Q: What surface of the target does the binder cover?

A: The target is the DNA-binding domain of a methylated-DNA-[protein]-cysteine S-methyltransferase from Bacillota. The binder covers a helical face with hydrophobic side chains flanked by charged ones, along with neighboring loops.

Q: These are the sequences.

Target: MNAFTKNAVEIIQSIPEGKVMTYGQIAALAGSPRGARQVVRILHSMSRKYKLCWHRVVSAQGKISIKDEEGYRLQIMLLQDEGVVVTNDGYVDLQQYGA

Starting binder, an 80-residue minibinder: MSEEEIRRELELLAKWLRDKAPWEPKVEALARGEASGEPPEVLSEIQEYYPFTSVEAFRRFVRRARERYERLARELERRL

A model of the two together, with the target as the first chain:
Amino acid sequence: MNAFTKNAVEIIQSIPEGKVMTYGQIAALAGSPRGARQVVRILHSMSRKYKLCWHRVVSAQGKISIKDEEGYRLQIMLLQDEGVVVTNDGYVDLQQYGA
Amino acid sequence: MSEEEIRRELELLAKWLRDKAPWEPKVEALARGEASGEPPEVLSEIQEYYPFTSVEAFRRFVRRARERYERLARELERRL
């Protein structure tokens, strides 16, 4: 596992309950500010194996961007269960819930 | 919610509850204190599929999913 991936995994594992981070924020903290797409790939391929809290990761606008309907609804319910408000349009207020 | 949206949500909730049912007996035994300490095995198994950080988080999700299912099911019946 390369250094960027190791760092991204550790950062995602560290997101507190009730808080979110953006893909770009994780990428920047992991050492590559342009690596948001690689963070998406890490979440897709490694969340099961490394027990990542993928539901705490949103887009730069705070949007839940999973296109799969089941995953979209699951992320919303997981966040709501942690006390995070999600709007009807699928947005999370990053000023209030950003880590 | 439209009736179509309610039916779709009920389908997803039913699937989620069915998928988690095999773990519920062990999780509930732990919650009642019938096993000392947290057994890492059942939580580890759940974590291969879902991002729960504790057995209590799993229990909370299942309880809330079941409550939502029952509420939406009653709403559909009320619209008949």

What kind of evidence do we have?

A: Every structure and outcome here is computed, with no experimental check. Each mutant is built from and compared with the working design, the best one so far. All mutations are in the binder.

Q: Does Y49F/F52Y loosen the binder's hold on the target?

A: Yes, the predicted hold is reduced. Binder Y49, in helix 2, has no stable contact, while loop residue F52 rests against target L78. The mutant's placement is uncertain. A new hydroxyl may be unwelcome beside that leucine, but removing the one on Y49 could also matter.

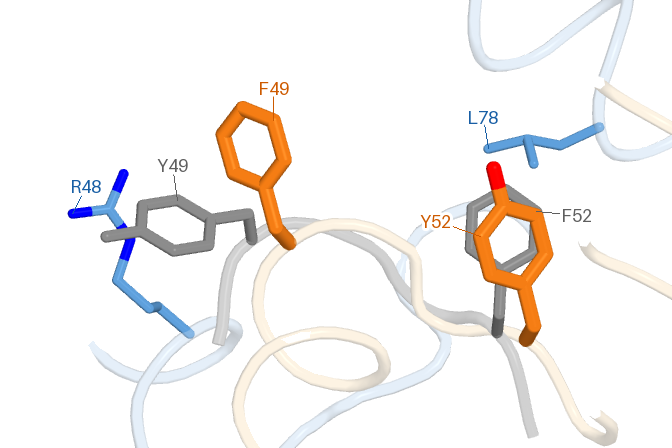
Y49F/F52Y laid onto the earlier pose near target R48 and L78, with old side chains gray, new ones orange and target residues blue. Only one of the repeated predictions is pictured each time, with dashes for its possible hydrogen bonds; the text counts only contacts that most of the models share.

Q: Good or bad for binding: E9D/L12E?

A: Bad, in the prediction. On binder helix 1, E9 forms a salt bridge with target R73, and L12 lies against target E70 and R73. No reliable arrangement emerges for the mutant. Swapping leucine for an acid near E70 plausibly trades packing for repulsion.

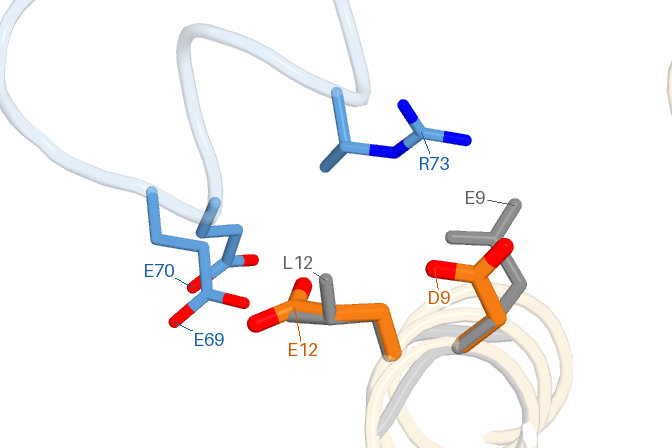
E9D/L12E laid onto the earlier pose near target E69, E70 and R73.

Q: Would Y49Q/R64L be a gain or a loss?

A: A predicted loss, with no dependable docking. Binder R64, on helix 3, packs against target D81 and pairs with its charge. Leucine offers that acid no polar partner, though losing the ring at binder position 49 may contribute too.

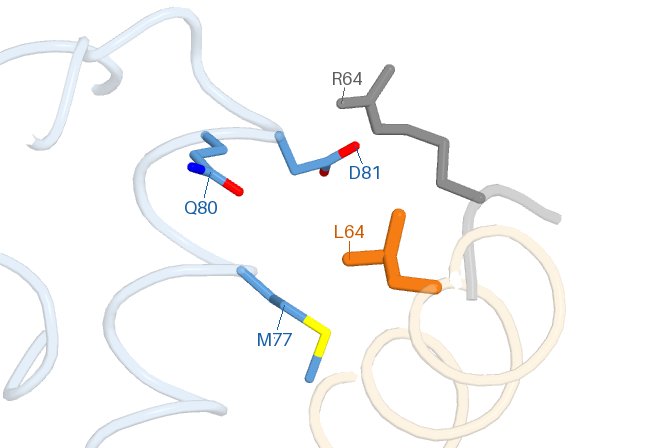
R64L near target M77, Q80 and D81.

Q: Does E9G/A65K lose or gain affinity?

A: It is expected to lose affinity, and its position on the target is unclear. Glycine removes binder E9's salt bridge to target R73 and tends to destabilize helices. Binder A65, on helix 3, only grazes target M77, where a long, charged lysine may fit poorly.

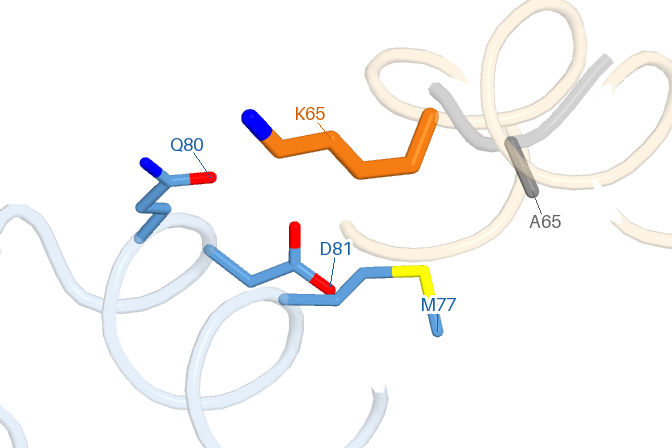
A65K near target M77, Q80 and D81.

Q: What's the verdict on Y49H/T53D?

A: Very favorable: predicted binding is much stronger. Binder loop residue T53 only brushes target C53 and R56, whereas aspartate forms a salt bridge with R56, despite sitting near the like charge of target E17. Binder H49, like the tyrosine, makes no lasting contact. The bridge is a plausible cause, though the mutations are not separated. Both enter the working design.

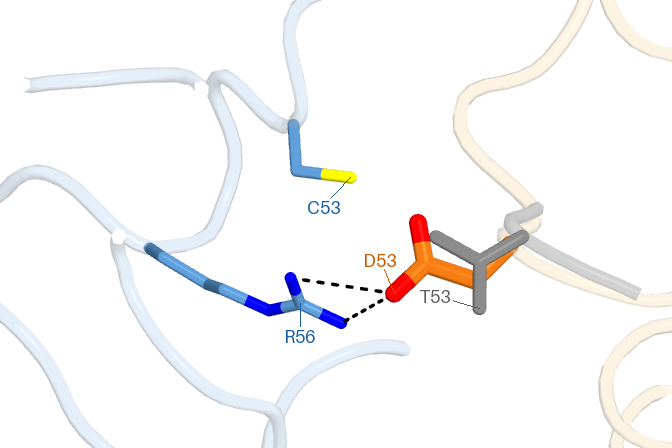
T53D near target C53 and R56.

Q: Does P51L/A65R weaken the hold?

A: Yes, the modelled hold is much weaker, with no trustworthy pose. Binder P51 nestles against target C53, W54, H55 and L78, and its rigid ring probably shapes the binder's loop. Leucine gives up that constraint, while arginine again puts a long, positive side chain near target M77.

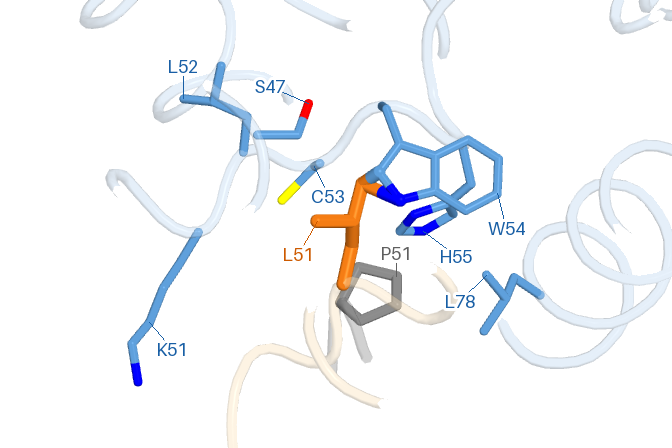
P51L near target C53, W54, H55 and L78.

Q: Good or bad: E48D/F61N?

A: Very bad, as computed, and the docking is unresolved. Binder E48, in helix 2, hydrogen-bonds through its backbone to target R48, which aspartate could also do. Binder F61, on helix 3, covers target L74, M77 and L78. Small, polar asparagine seems a poor cover for that hydrophobic patch.

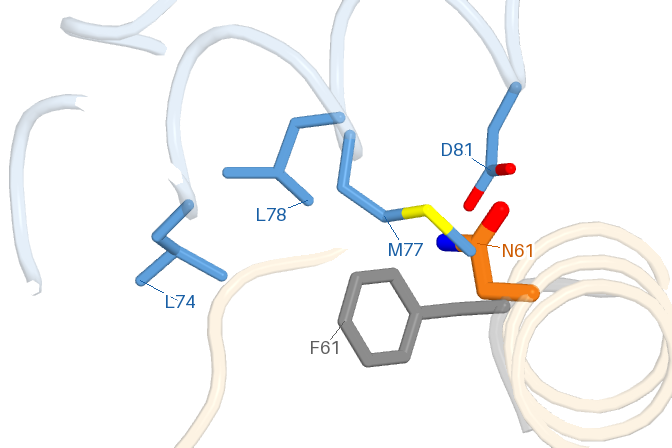
F61N laid onto the earlier pose near target L74, M77, L78 and D81.

Q: Is E9R/F61Y a gain or a loss?

A: A large predicted loss, with no convincing placement. Arginine at binder position 9 would face target R73 with the same charge. Tyrosine keeps binder F61's ring but adds a hydroxyl that may be hard to accommodate at the hydrophobic patch. Either could be responsible.

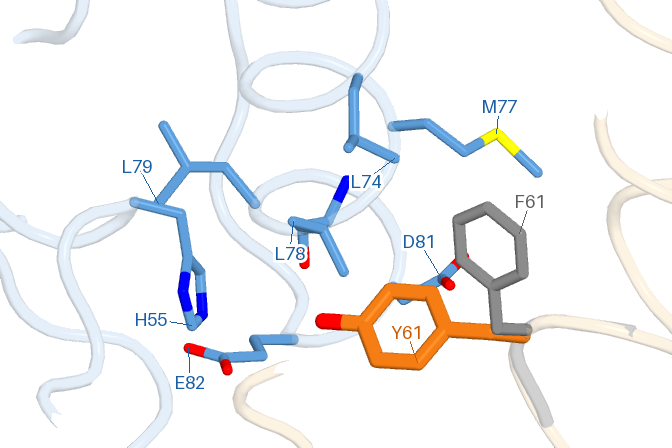
F61Y laid onto the earlier pose near target L74, M77, L78 and D81.

Q: Does affinity fall or rise with L30A/E48D?

A: It is predicted to rise. Binder position 30, in helix 1, has no regular contact as leucine or alanine, and binder D48 keeps the backbone hydrogen bond to target R48. These contacts don't explain the gain, but E48D's presence here suggests that F61N was the trouble in their earlier pairing. L30A and E48D are carried forward.

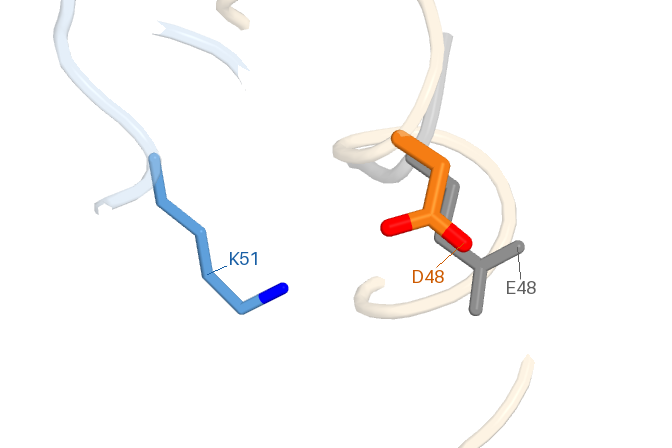
E48D near target K51.

Q: What's the verdict on K15R/S44V?

A: Very unfavorable: computed binding is much weaker, and the pose is in doubt. Binder K15, on helix 1, lies against target E70 and makes a salt bridge with it. Arginine keeps the charge but changes its geometry. Binder S44 lightly touches target K51, and branched valine may suit that spot in helix 2 poorly.

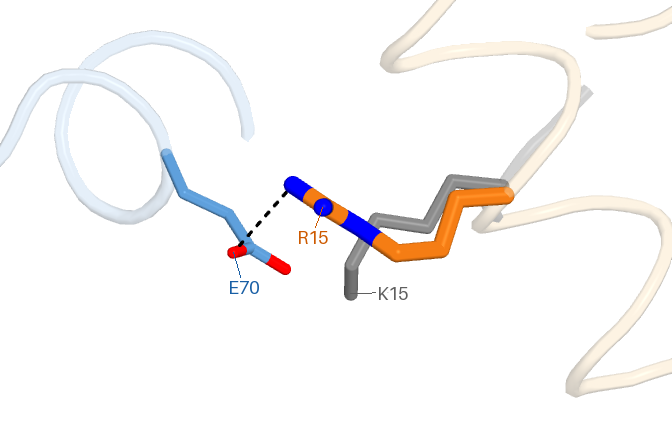
K15R near target E70.

Q: Does Q47M/F61W reduce the hold?

A: Yes, sharply, according to the prediction, which settles on no clear arrangement. Binder Q47, in helix 2, leans on target K51, and methionine removes its polar tip. Binder F61 fits against target L74, M77, L78 and D81, where tryptophan may be too bulky.

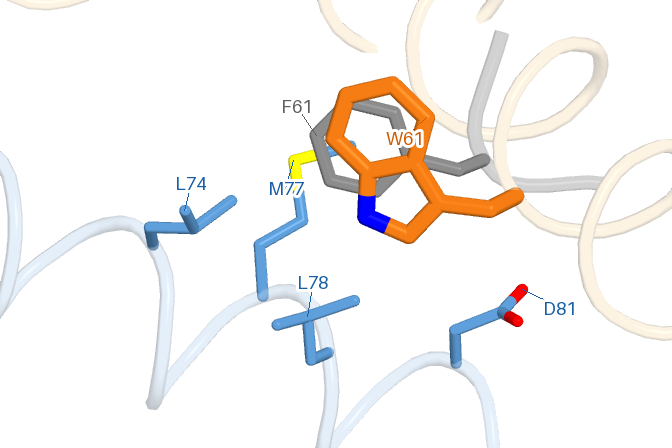
F61W near target L74, M77, L78 and D81.

Q: Good or bad for binding: E9D/L12F?

A: Predicted to be very bad. Binder D9 keeps the salt bridge to target R73, but F12 packs on target R73 and M77, where leucine touched E70 and R73. Binder R8 loses its bridge to target E69, and binder K15 and W16 lose, respectively, packing and a hydrogen bond with target E70. Binder Y50 gains packing on target L74, and binder R64 a hydrogen bond to target D81's backbone. The larger ring may shift helix 1 away from its acidic partners.

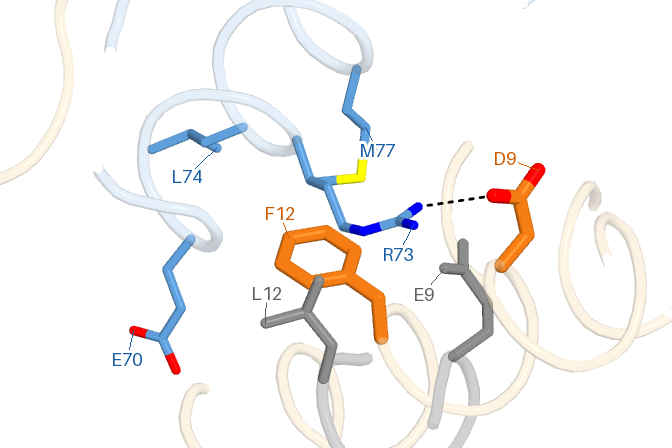
E9D/L12F near target E70, R73, L74 and M77.

Q: Would L12V/D53L be a gain or a loss?

A: A large computed loss, leaving the binder without a reliable position. Valine shortens binder L12's reach toward target E70 and R73, and leucine cannot reproduce binder D53's salt bridge with target R56. Both changes could hurt.

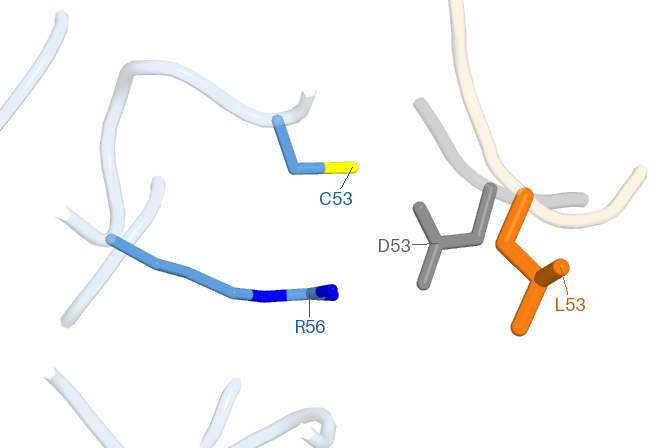
D53L laid onto the earlier pose near target C53 and R56.

Q: Does Q47E/D48H lose or gain affinity?

A: It loses a great deal of predicted affinity. Binder Q47 rests on target K51, and binder D48's backbone bonds to target R48. Moving the negative charge from position 48 to 47 may suit this positive edge poorly, but the mutant's contacts are too uncertain to tell.

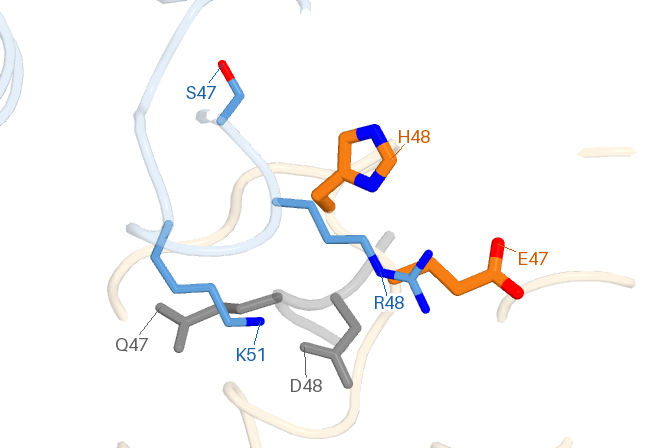
Q47E/D48H near target S47, R48 and K51.

Q: What's the verdict on W16Y/D48Y?

A: Strongly unfavorable for predicted binding. Binder W16, on helix 1, hydrogen-bonds to target E70 and packs across E70, R73, L74 and M77. The smaller tyrosine loses R73 and bonds instead to the backbone of target E70 and L74. Binder Y48 packs against target R48 but loses the backbone hydrogen bond. Either rearrangement may be costly.

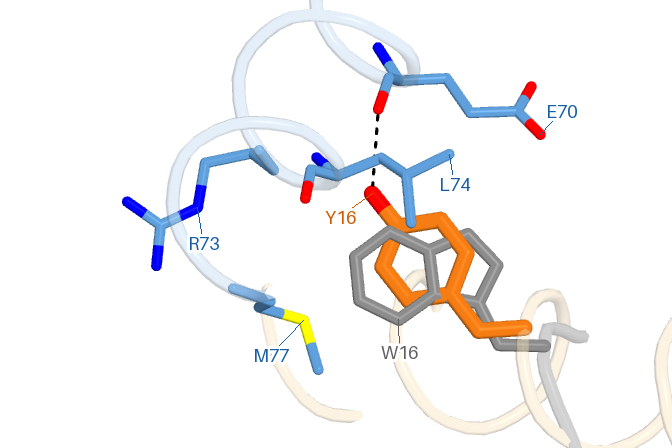
W16Y near target E70, R73, L74 and M77.

Q: Is the hold reduced by Q47W/R68D?

A: Yes, the expected hold is far weaker, and the docking is uncertain. Tryptophan may crowd the place where binder Q47 meets target K51. Binder R68 has no persistent target contact in the working design, but reversing its charge could affect helix 3 itself.

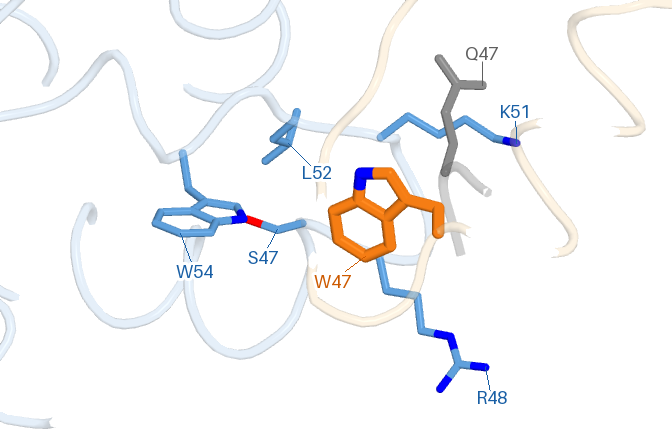
Q47W near target R48, K51 and W54.

Q: Good or bad: S44G/R64H?

A: Neither, as predicted binding is about the same. Binder G44 skims target K51 just as serine does. Binder H64 replaces arginine's packing and salt bridge at target D81 with a hydrogen bond, suggesting that a polar partner can suffice there. The working design keeps S44 and R64.

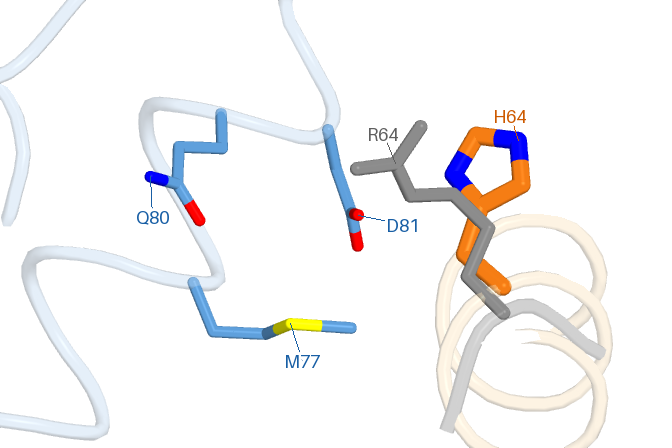
R64H near target M77, Q80 and D81.

Q: Is R8M/D48T a gain or a loss?

A: A large loss in the prediction. Binder R8, on helix 1, forms a salt bridge with target E69, while methionine finds no stable contact. Binder T48 keeps the backbone hydrogen bond to target R48 and adds packing, but lacks aspartate's charge. Losing charge complementarity at either site may explain the result.

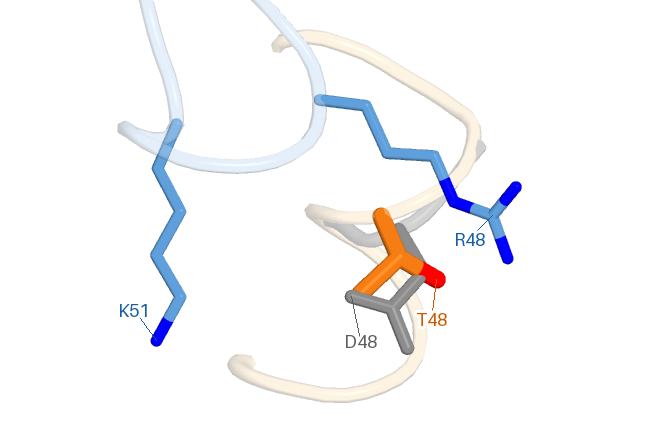
D48T near target R48 and K51.

Q: Does K20M/V55L lose or gain affinity?

A: It gains a great deal of predicted affinity. Neither binder position 20, in helix 1, nor 55, in helix 3, touches the target consistently before or after. Elsewhere, binder R8 gains packing on target E69 and binder Y50 on target L74. Binder D19 no longer sits close to the like charge of target E70, and binder P51 loses its packing on target C53. The effect is probably indirect, perhaps through the binder's own packing. Both mutations are kept.

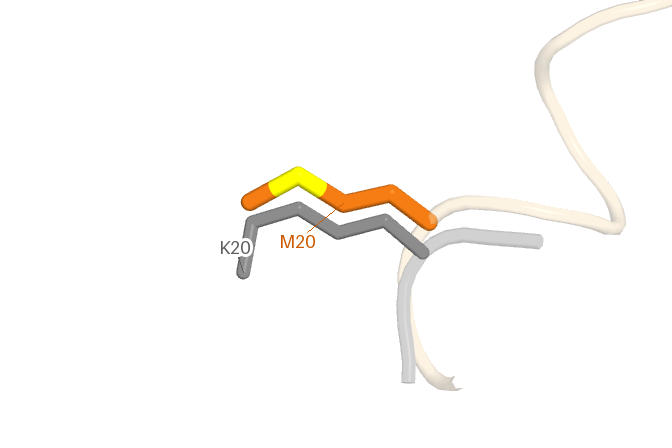
K20M, with no target residue close enough to be drawn.

Q: Which design is best overall?

A: This last one, which carries K20M/L30A/E48D/Y49H/T53D/V55L. Its predicted binding is far better than the starting binder's, and its interface is modelled with confidence.

Final binder: MSEEEIRRELELLAKWLRDMAPWEPKVEAAARGEASGEPPEVLSEIQDHYPFDSLEAFRRFVRRARERYERLARELERRL

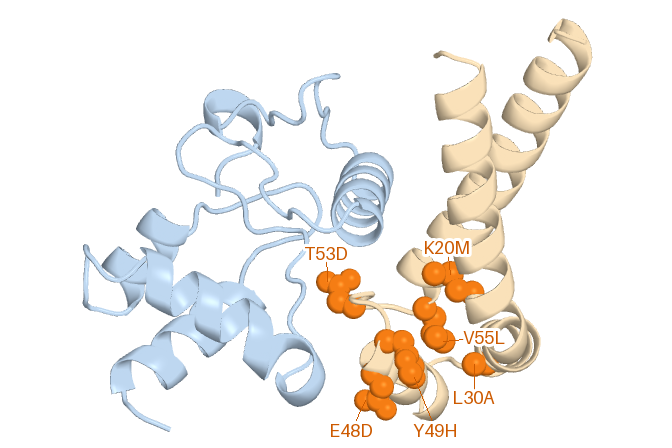
The whole final complex, with the target pale blue, the binder pale orange and side chains that differ from the start as orange spheres.

Q: What does this target want from a binder?

A: The predictions favor close-fitting nonpolar side chains over target L74, M77 and L78. In the final design these come from binder L13, W16, Y50, P51, F52 and F61, with P51 also meeting target W54 and H55. Binder L12 and W16 cover target E70 and R73, and W16 supplies a hydrogen bond to E70.

Around that center they favor complementary charges: binder R8 with target E69, E9 with R73, K15 with E70, D48 with K51, D53 with R56, and R60 with E17. Binder D48 also keeps its backbone bond to target R48, and binder S44 and Q47 meet target K51. A polar residue appears sufficient at binder position 64, and positions away from the interface are worth exploring.

The predictions argue against resizing or adding polarity to binder L12 and F61, replacing W16 or P51, putting long positive side chains at position 65, and removing the charges at 8, 48 and 53. Because the mutations come in pairs, each of these single-position preferences remains an inference.